# Side-chain replacements in a minibinder against a Cthe-2314-like HEPN domain-containing protein

The target was a Cthe-2314-like HEPN domain-containing protein from Pseudomonadota.

Target sequence: MRKPAPGRPALPIHPDFDALAAVAARGSSERRLAFMNLIGDLNLVWSNNESLFIYVLMLLLRTDEKAAAIVFSTLNTTRARLDLVQRLAKVAVADKRVRGELSEIVDRFSAATRLRNDLSHATFVLDGNGEITHTQHMKVEESRGNLRFGVRRAVDDARLEEIAQTIRDLYVLNRRIWDLMPRLEEAASISGK

Starting minibinder: KKLHEIFKILFDAFDELKEEGLSNEEIYKILLKLLEENGGTSPFAYFMFDNMFVMEVLAYDSQ

Backbone model:
Amino acid sequence: MRKPAPGRPALPIHPDFDALAAVAARGSSERRLAFMNLIGDLNLVWSNNESLFIYVLMLLLRTDEKAAAIVFSTLNTTRARLDLVQRLAKVAVADKRVRGELSEIVDRFSAATRLRNDLSHATFVLDGNGEITHTQHMKVEESRGNLRFGVRRAVDDARLEEIAQTIRDLYVLNRRIWDLMPRLEEAASISGK
Amino acid sequence: KKLHEIFKILFDAFDELKEEGLSNEEIYKILLKLLEENGGTSPFAYFMFDNMFVMEVLAYDSQ
Repeated sequence: MRKPAPGRPALPIHPDFDALAAVAARGSSERRLAFMNLIGDLNLVWSNNESLFIYVLMLLLRTDEKAAAIVFSTLNTTRARLDLVQRLAKVAVADKRVRGELSEIVDRFSAATRLRNDLSHATFVLDGNGEITHTQHMKVEESRGNLRFGVRRAVDDARLEEIAQTIRDLYVLNRRIWDLMPRLEEAASISGK
Repeated sequence: KKLHEIFKILFDAFDELKEEGLSNEEIYKILLKLLEENGGTSPFAYFMFDNMFVMEVLAYDSQ
């Protein structure tokens, strides 16, 4: 019998699904567990994509990974980090095709970030059986000047699929970012003379 | 060798080894060796490697 590989897991550490299943058996459901798994997976895949922008900054600033990581971590929001990337690309990358591809990548990552943030800032509405039925969050209505509380959105099959599709889009985006890096380095080097 | 040049090699190797039917454990060991053989031994290189491997396994399993 083959022993498990020592030390480092081949996959990220998932939640203890056996412990969650035991809690679920007492009064929870397949839908609540599926929703929690999707949120966890989204956050994991999203975080791995955000981390690639450390290397993008390294290339655009023509600096080392320590300096790039310090710049990245000093900015407190994903929005600020992506804004910096876009601004640096405008001055460092003269090749319009490479700059356009980077801009598209940033736009698509920003869309995924909005979905992840919406889920992170929400509270959950449960029914009498402990099933998640909605997410709920405070929303300011810009056209009225009034604060609107308890804006609800259903956690239905379509929403679960939207989250799942965003996860799949982030897998594709991860490879696109990696594929861009040699072209980005070449374009930034030429522009920096 | 620059990190993105090493990772191009790793992506190509991952795809080939998956097509050959190797387990994720076998692939991890091979890719880690390739990373180190190509000079990717800094803490940042290992951080990026673990991120890459996790993403590739999850992407493959989602198909």

All structures and binding effects described here were predicted by computation, not measured in a laboratory.

## Step 1: F11L and V54T

With F11L and V54T, computed binding fell sharply, and the starting design remained the incumbent. In the binder's first helix, L11 still lay against target R175 and W178, but leucine offers less surface than phenylalanine, which may have mattered. T54, in the third helix, only grazed the target, much as valine had.

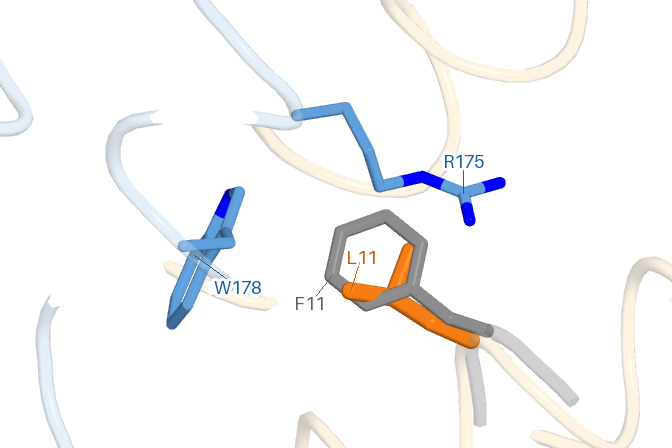
F11L beside target R175 and W178, with the old side chain gray, the new one orange and target residues blue. Only one of the repeated predictions is pictured each time, with dashes for its possible hydrogen bonds; the text follows the consensus of the predictions, so the two can differ.

## Step 2: K8Q, F11L and A59H

Predicted affinity was lower with K8Q, F11L and A59H. Binder K8 had lacked a steady contact, whereas Q8 hydrogen-bonded to the backbone of target W178 and rested on P182. H59 added target V172 to alanine's contact with Y171. These additions evidently did not offset some cost, possibly the shortening of residue 11.

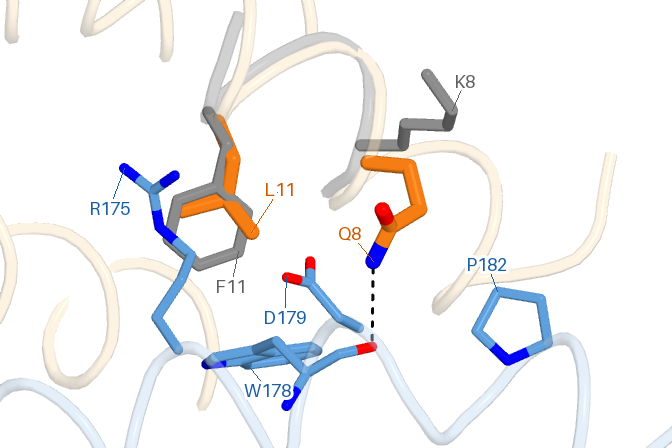
F11L and K8Q with target R175, W178, D179 and P182.

## Step 3: F7I, F11L and A59H

Combining F7I, F11L and A59H also brought computed binding down. All three residues kept their partners: I7 on target W178, L11 on R175 and W178, and H59 on Y171. Two aromatic rings had been removed from beside the tryptophan, but the contacts gave no clear explanation for the decline.

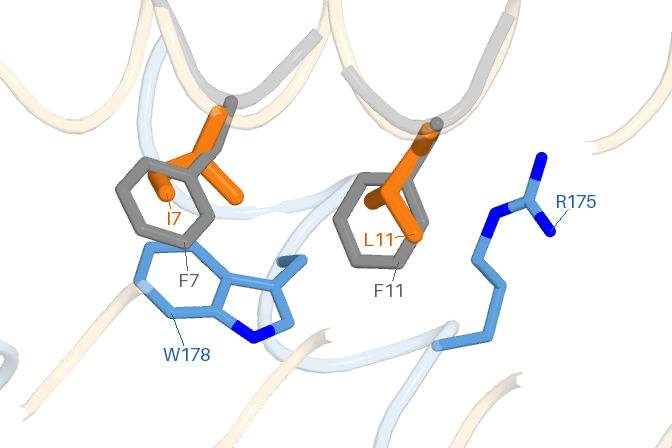
F11L and F7I near target R175 and W178.

## Step 4: Y28Q and F44N

Y28Q with F44N gave a much lower predicted affinity. Binder F44 had covered target I54, Y55 and E65, while asparagine reached only E65, with a hydrogen bond. Since residue 28, in the second helix, had no steady target contact in either form, lost hydrophobic packing at 44 was the likelier cause.

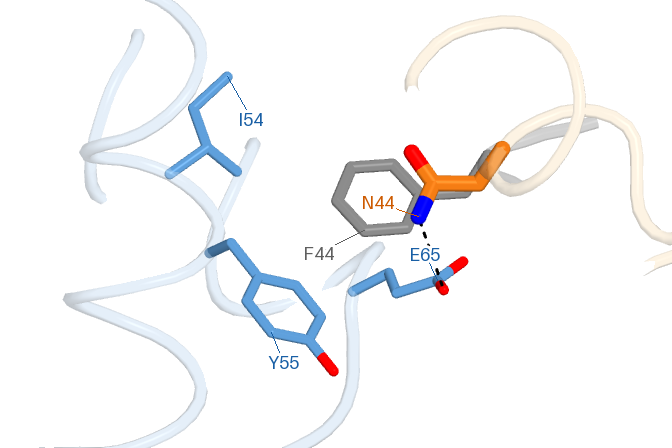
F44N with target I54, Y55 and E65.

## Step 5: F7I, F11K and L58I

Computed binding went down with F7I, F11K and L58I. Binder I7 stayed on target W178, and I58 added V45 to leucine's contacts with L44 and Y171. K11, however, gave up the packing on R175 and W178 and put a positive charge near the arginine, a plausible source of repulsion.

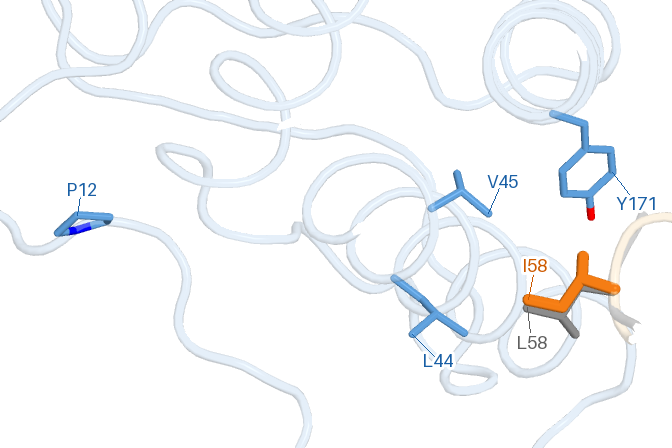
L58I among target P12, L44, V45 and Y171.

## Step 6: Y28K, D50E and V54S

Y28K, D50E and V54S lowered predicted affinity. Binder residues 28 and 50 had no steady target contact before or after, and S54 skimmed target N48 as valine had. Elsewhere, binder N51 gained a hydrogen bond to target S51 and binder S62 left target Y171. Serine's poorer helix propensity may have contributed, but the contacts did not settle the cause.

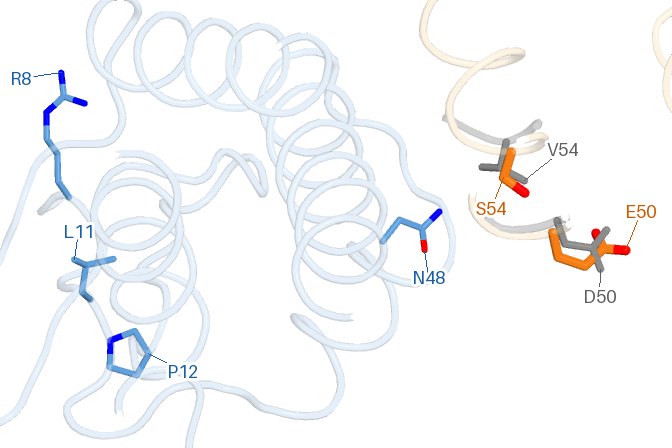
V54S and D50E with target R8, L11, P12 and N48.

## Step 7: F7I, K8Q and F11L

With F7I, K8Q and F11L together, computed binding went up, and this design became the incumbent. Binder I7 and L11 kept the phenylalanines' partners, target W178 and R175, while Q8 bonded to the W178 backbone. New hydrogen bonds also joined binder H4 to target Y55 and binder N51 to target N174.

Each replacement had already appeared in a less favorable design, so the benefit seemed to depend on the combination. Perhaps the two smaller hydrophobic residues seated the helix well only with glutamine anchoring it.

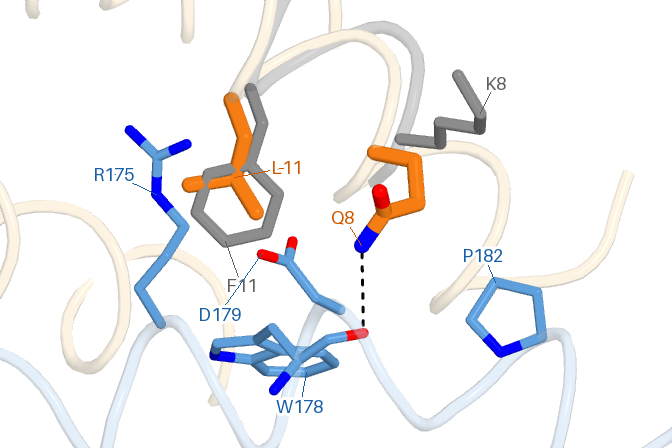
F11L and K8Q alongside target R175, W178, D179 and P182.

## Step 8: I27T, Y28K and A59H

Predicted affinity rose on adding I27T, Y28K and A59H, and all three were carried forward. Binder residues 27 and 28 became more polar without engaging the target. H59 lay on target Y171, where its ring could offer more surface than alanine's methyl group. The contacts did not show which replacement helped, and A59H had also accompanied declines in steps 2 and 3.

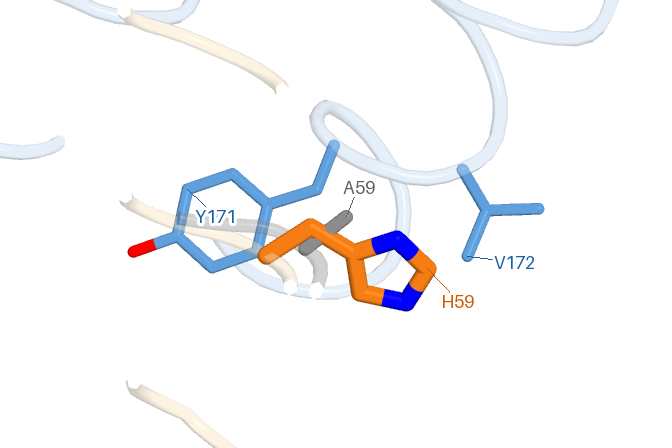
A59H next to target Y171 and V172.

## Step 9: E19A and F47N

E19A and F47N raised computed binding and passed into the incumbent. Binder F47 had rested on target S51, whereas N47 made no steady contact, and neither form of residue 19 did. A large ring against a small polar serine was apparently dispensable. Alanine may have stabilized the first helix, but no new contact accounted for the gain.

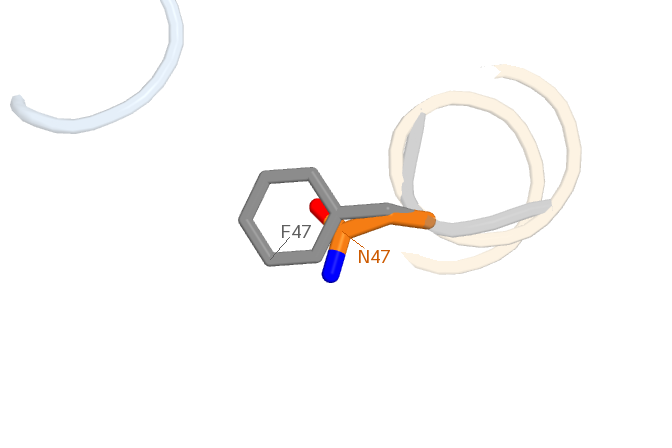
F47N, with the old binder laid onto the new pose and no target residue near enough to be drawn.

## Step 10: E16Q, L22E and V54T

Predicted affinity was essentially unchanged by E16Q, L22E and V54T, so the incumbent stood. Binder residue 16 and loop residue 22 stayed clear of the target. T54 brushed target L44 as well as N48, and its valine-like shape probably suited this marginal position.

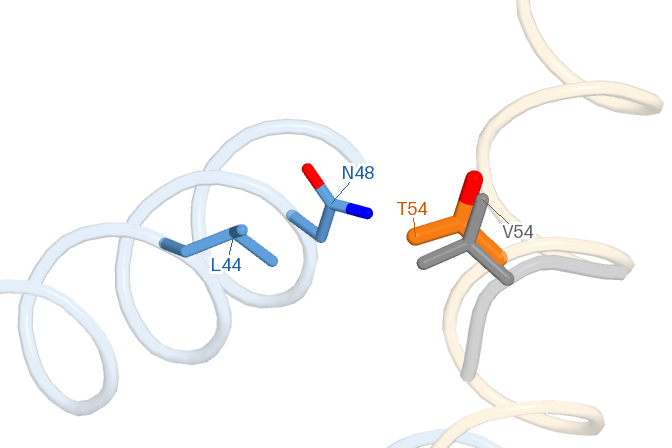
V54T near target L44 and N48.

## Step 11: D15K, N47R and M55F

D15K, N47R and M55F sent computed binding steeply down. Binder D15 had formed a salt bridge with target R175, which lysine replaced with a like-charge encounter. F55 kept methionine's partners, target V45, N48, Y171 and N174, and added N49, while R47 made no steady contact. Binder H4 lost a hydrogen bond to target Y55, and binder M52 left W178. Charge reversal was a likely cause, though crowding by the rigid phenyl ring could not be excluded.

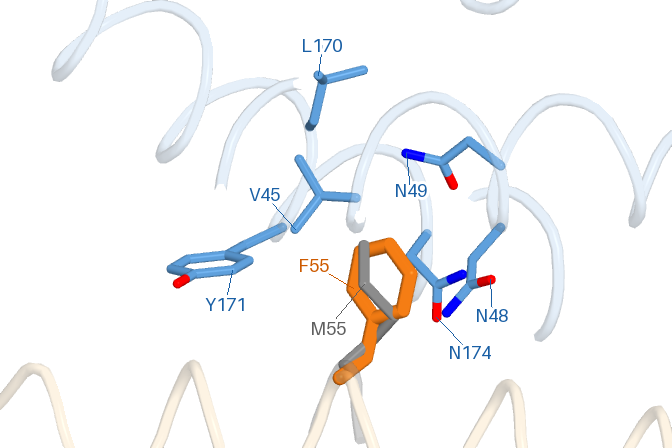
M55F among target V45, N48, N49, L170, Y171 and N174.

## Step 12: E16Q and V54T

E16Q and V54T left predicted affinity about level, and neither was kept. Binder Q16 had no steady partner, and T54 again only grazed target L44 and N48. This tolerance suggested that F11L had driven the fall in step 1, although the surrounding sequence now differed.

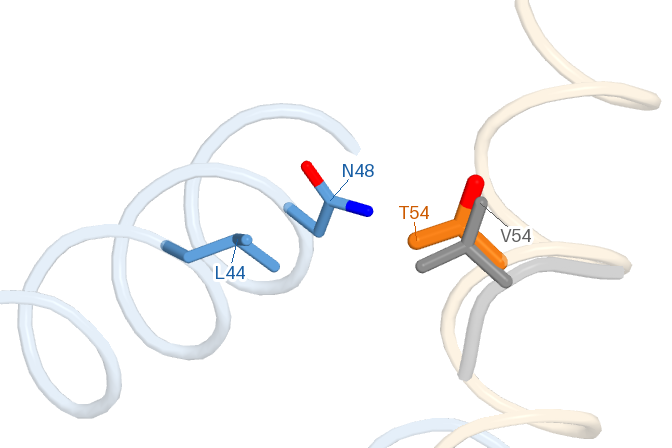
V54T with target L44 and N48.

## Step 13: L3E, L11Y and H59W

Predicted affinity was far lower with L3E, L11Y and H59W, and the complex could not be modelled reliably. In the incumbent, binder L3 lay on target Y55, L11 on R175, and H59 on Y171 and V172. Charging the first site or enlarging the other two could each have disrupted packing, but the new contacts were unknown.

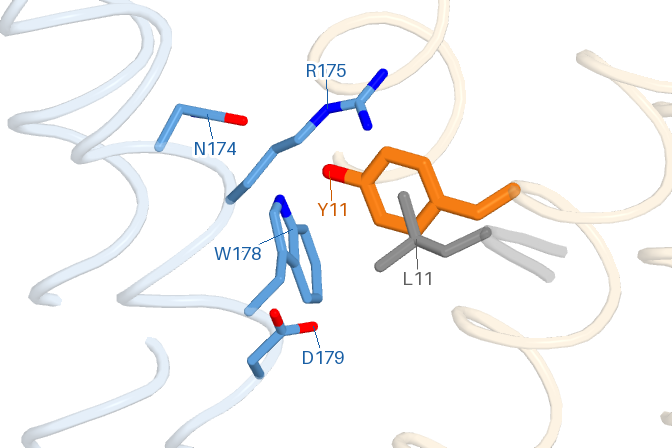
L11Y with target N174, R175, W178 and D179.

## Step 14: E16Q and L22E

Computed binding held roughly steady with E16Q and L22E, and the incumbent was retained. Neither binder position had a lasting target contact before or after, which probably explained why moving a negative charge between them mattered little.

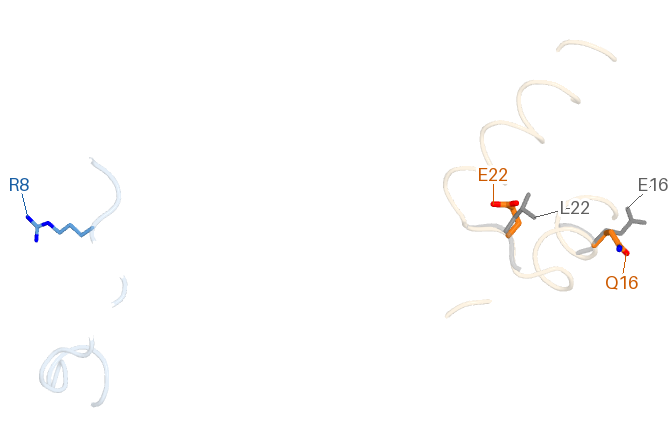
L22E and E16Q with target R8.

## Step 15: Q8W, L22W and Y60Q

A large drop in computed binding followed Q8W, L22W and Y60Q. In the incumbent, binder Q8 hydrogen-bonded to both the target's W178 backbone and D179. Tryptophan lost both bonds and scarcely reached D179. With binder residues 22 and 60 making no steady target contact, losing the glutamine amide was the most direct explanation.

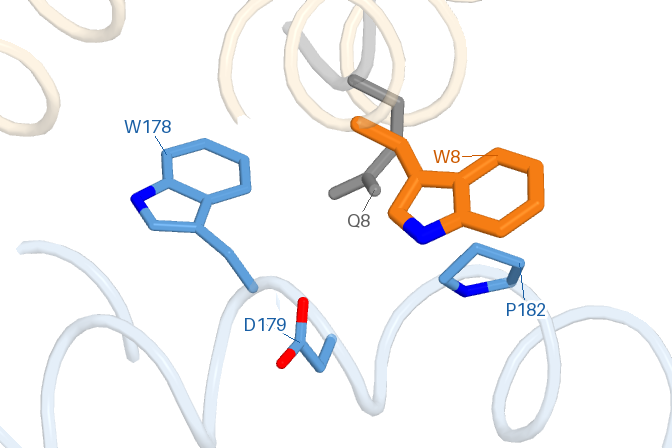
Q8W beside target W178, D179 and P182.

## Step 16: M52K and Q63N

M52K and Q63N made predicted affinity much lower, and no dependable binding arrangement emerged. Binder M52 had packed against target W178, whereas the terminal Q63 had no steady partner. Placing a charge at a hydrophobic contact was therefore the more probable cause.

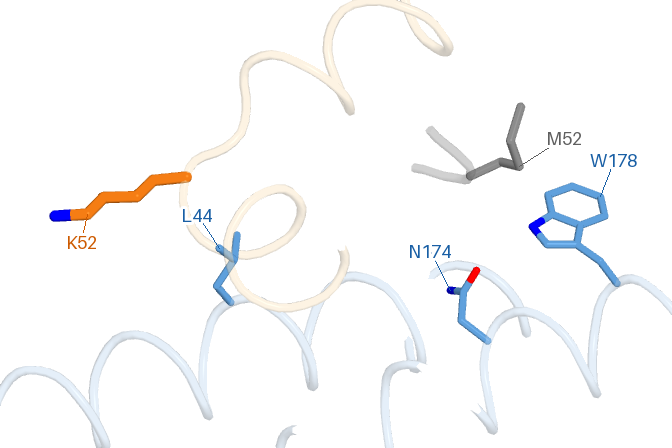
M52K, with the variant laid onto the earlier design's pose, near target L44, N174 and W178.

## Step 17: I7A, E20T and E56Y

Computed binding dropped greatly with I7A, E20T and E56Y. Binder A7 still touched target W178, though with a much smaller side chain, and Y56 lost glutamate's salt bridge to R175. Residue 20 stayed off the interface. Binder H4 also lost its packing and hydrogen bonds with target Y55, suggesting that weaker anchoring had let the binder shift.

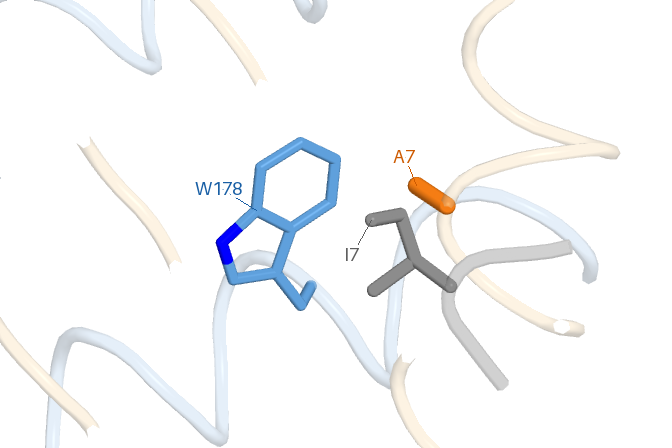
I7A against target W178.

## The final design and the target's preferences

The best design was the incumbent from step 9, carrying F7I, K8Q, F11L, E19A, I27T, Y28K, F47N and A59H. Its predicted affinity was far higher than that of the start, and its interface was modelled with confidence.

Final minibinder: KKLHEIIQILLDAFDELKAEGLSNEETKKILLKLLEENGGTSPFAYNMFDNMFVMEVLHYDSQ

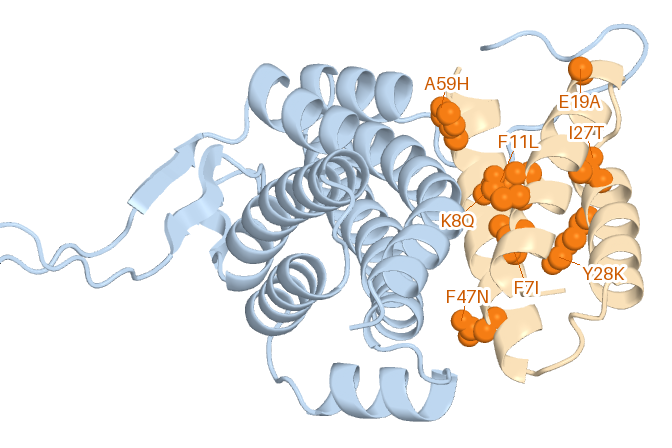
The whole final complex, with the target pale blue, the binder pale orange and side chains that differ from the start as orange spheres.

Because replacements always came in groups, preferences at single positions remained inferences. The predictions favored hydrophobic cover for target W178 from binder I7, M48 and M52, with the amide of Q8 bonding to the W178 backbone and D179. Target R175 was best served by acidic residues at binder 15 and 56 and a nonpolar one at 11, where leucine helped only in the company of I7 and Q8.

Around target Y55, the favored design kept hydrophobic L3 and F44 and the hydrogen-bonding H4, which joined K2 in engaging target E185. Binder M55, L58, H59 and S62 lined target Y171, while binder N51 bonded to target N48 and N174. Binder positions 16 and 22 tolerated polar replacements, 54 accepted threonine, and 47 needed no ring.

The predictions argued against positive charge near target R175, loss of either salt bridge to it, and polar or charged residues at binder 3, 44 or 52. They also disfavored designs with alanine at binder 7, tryptophan at 8, or bulkier aromatic replacements for L11, M55 and H59.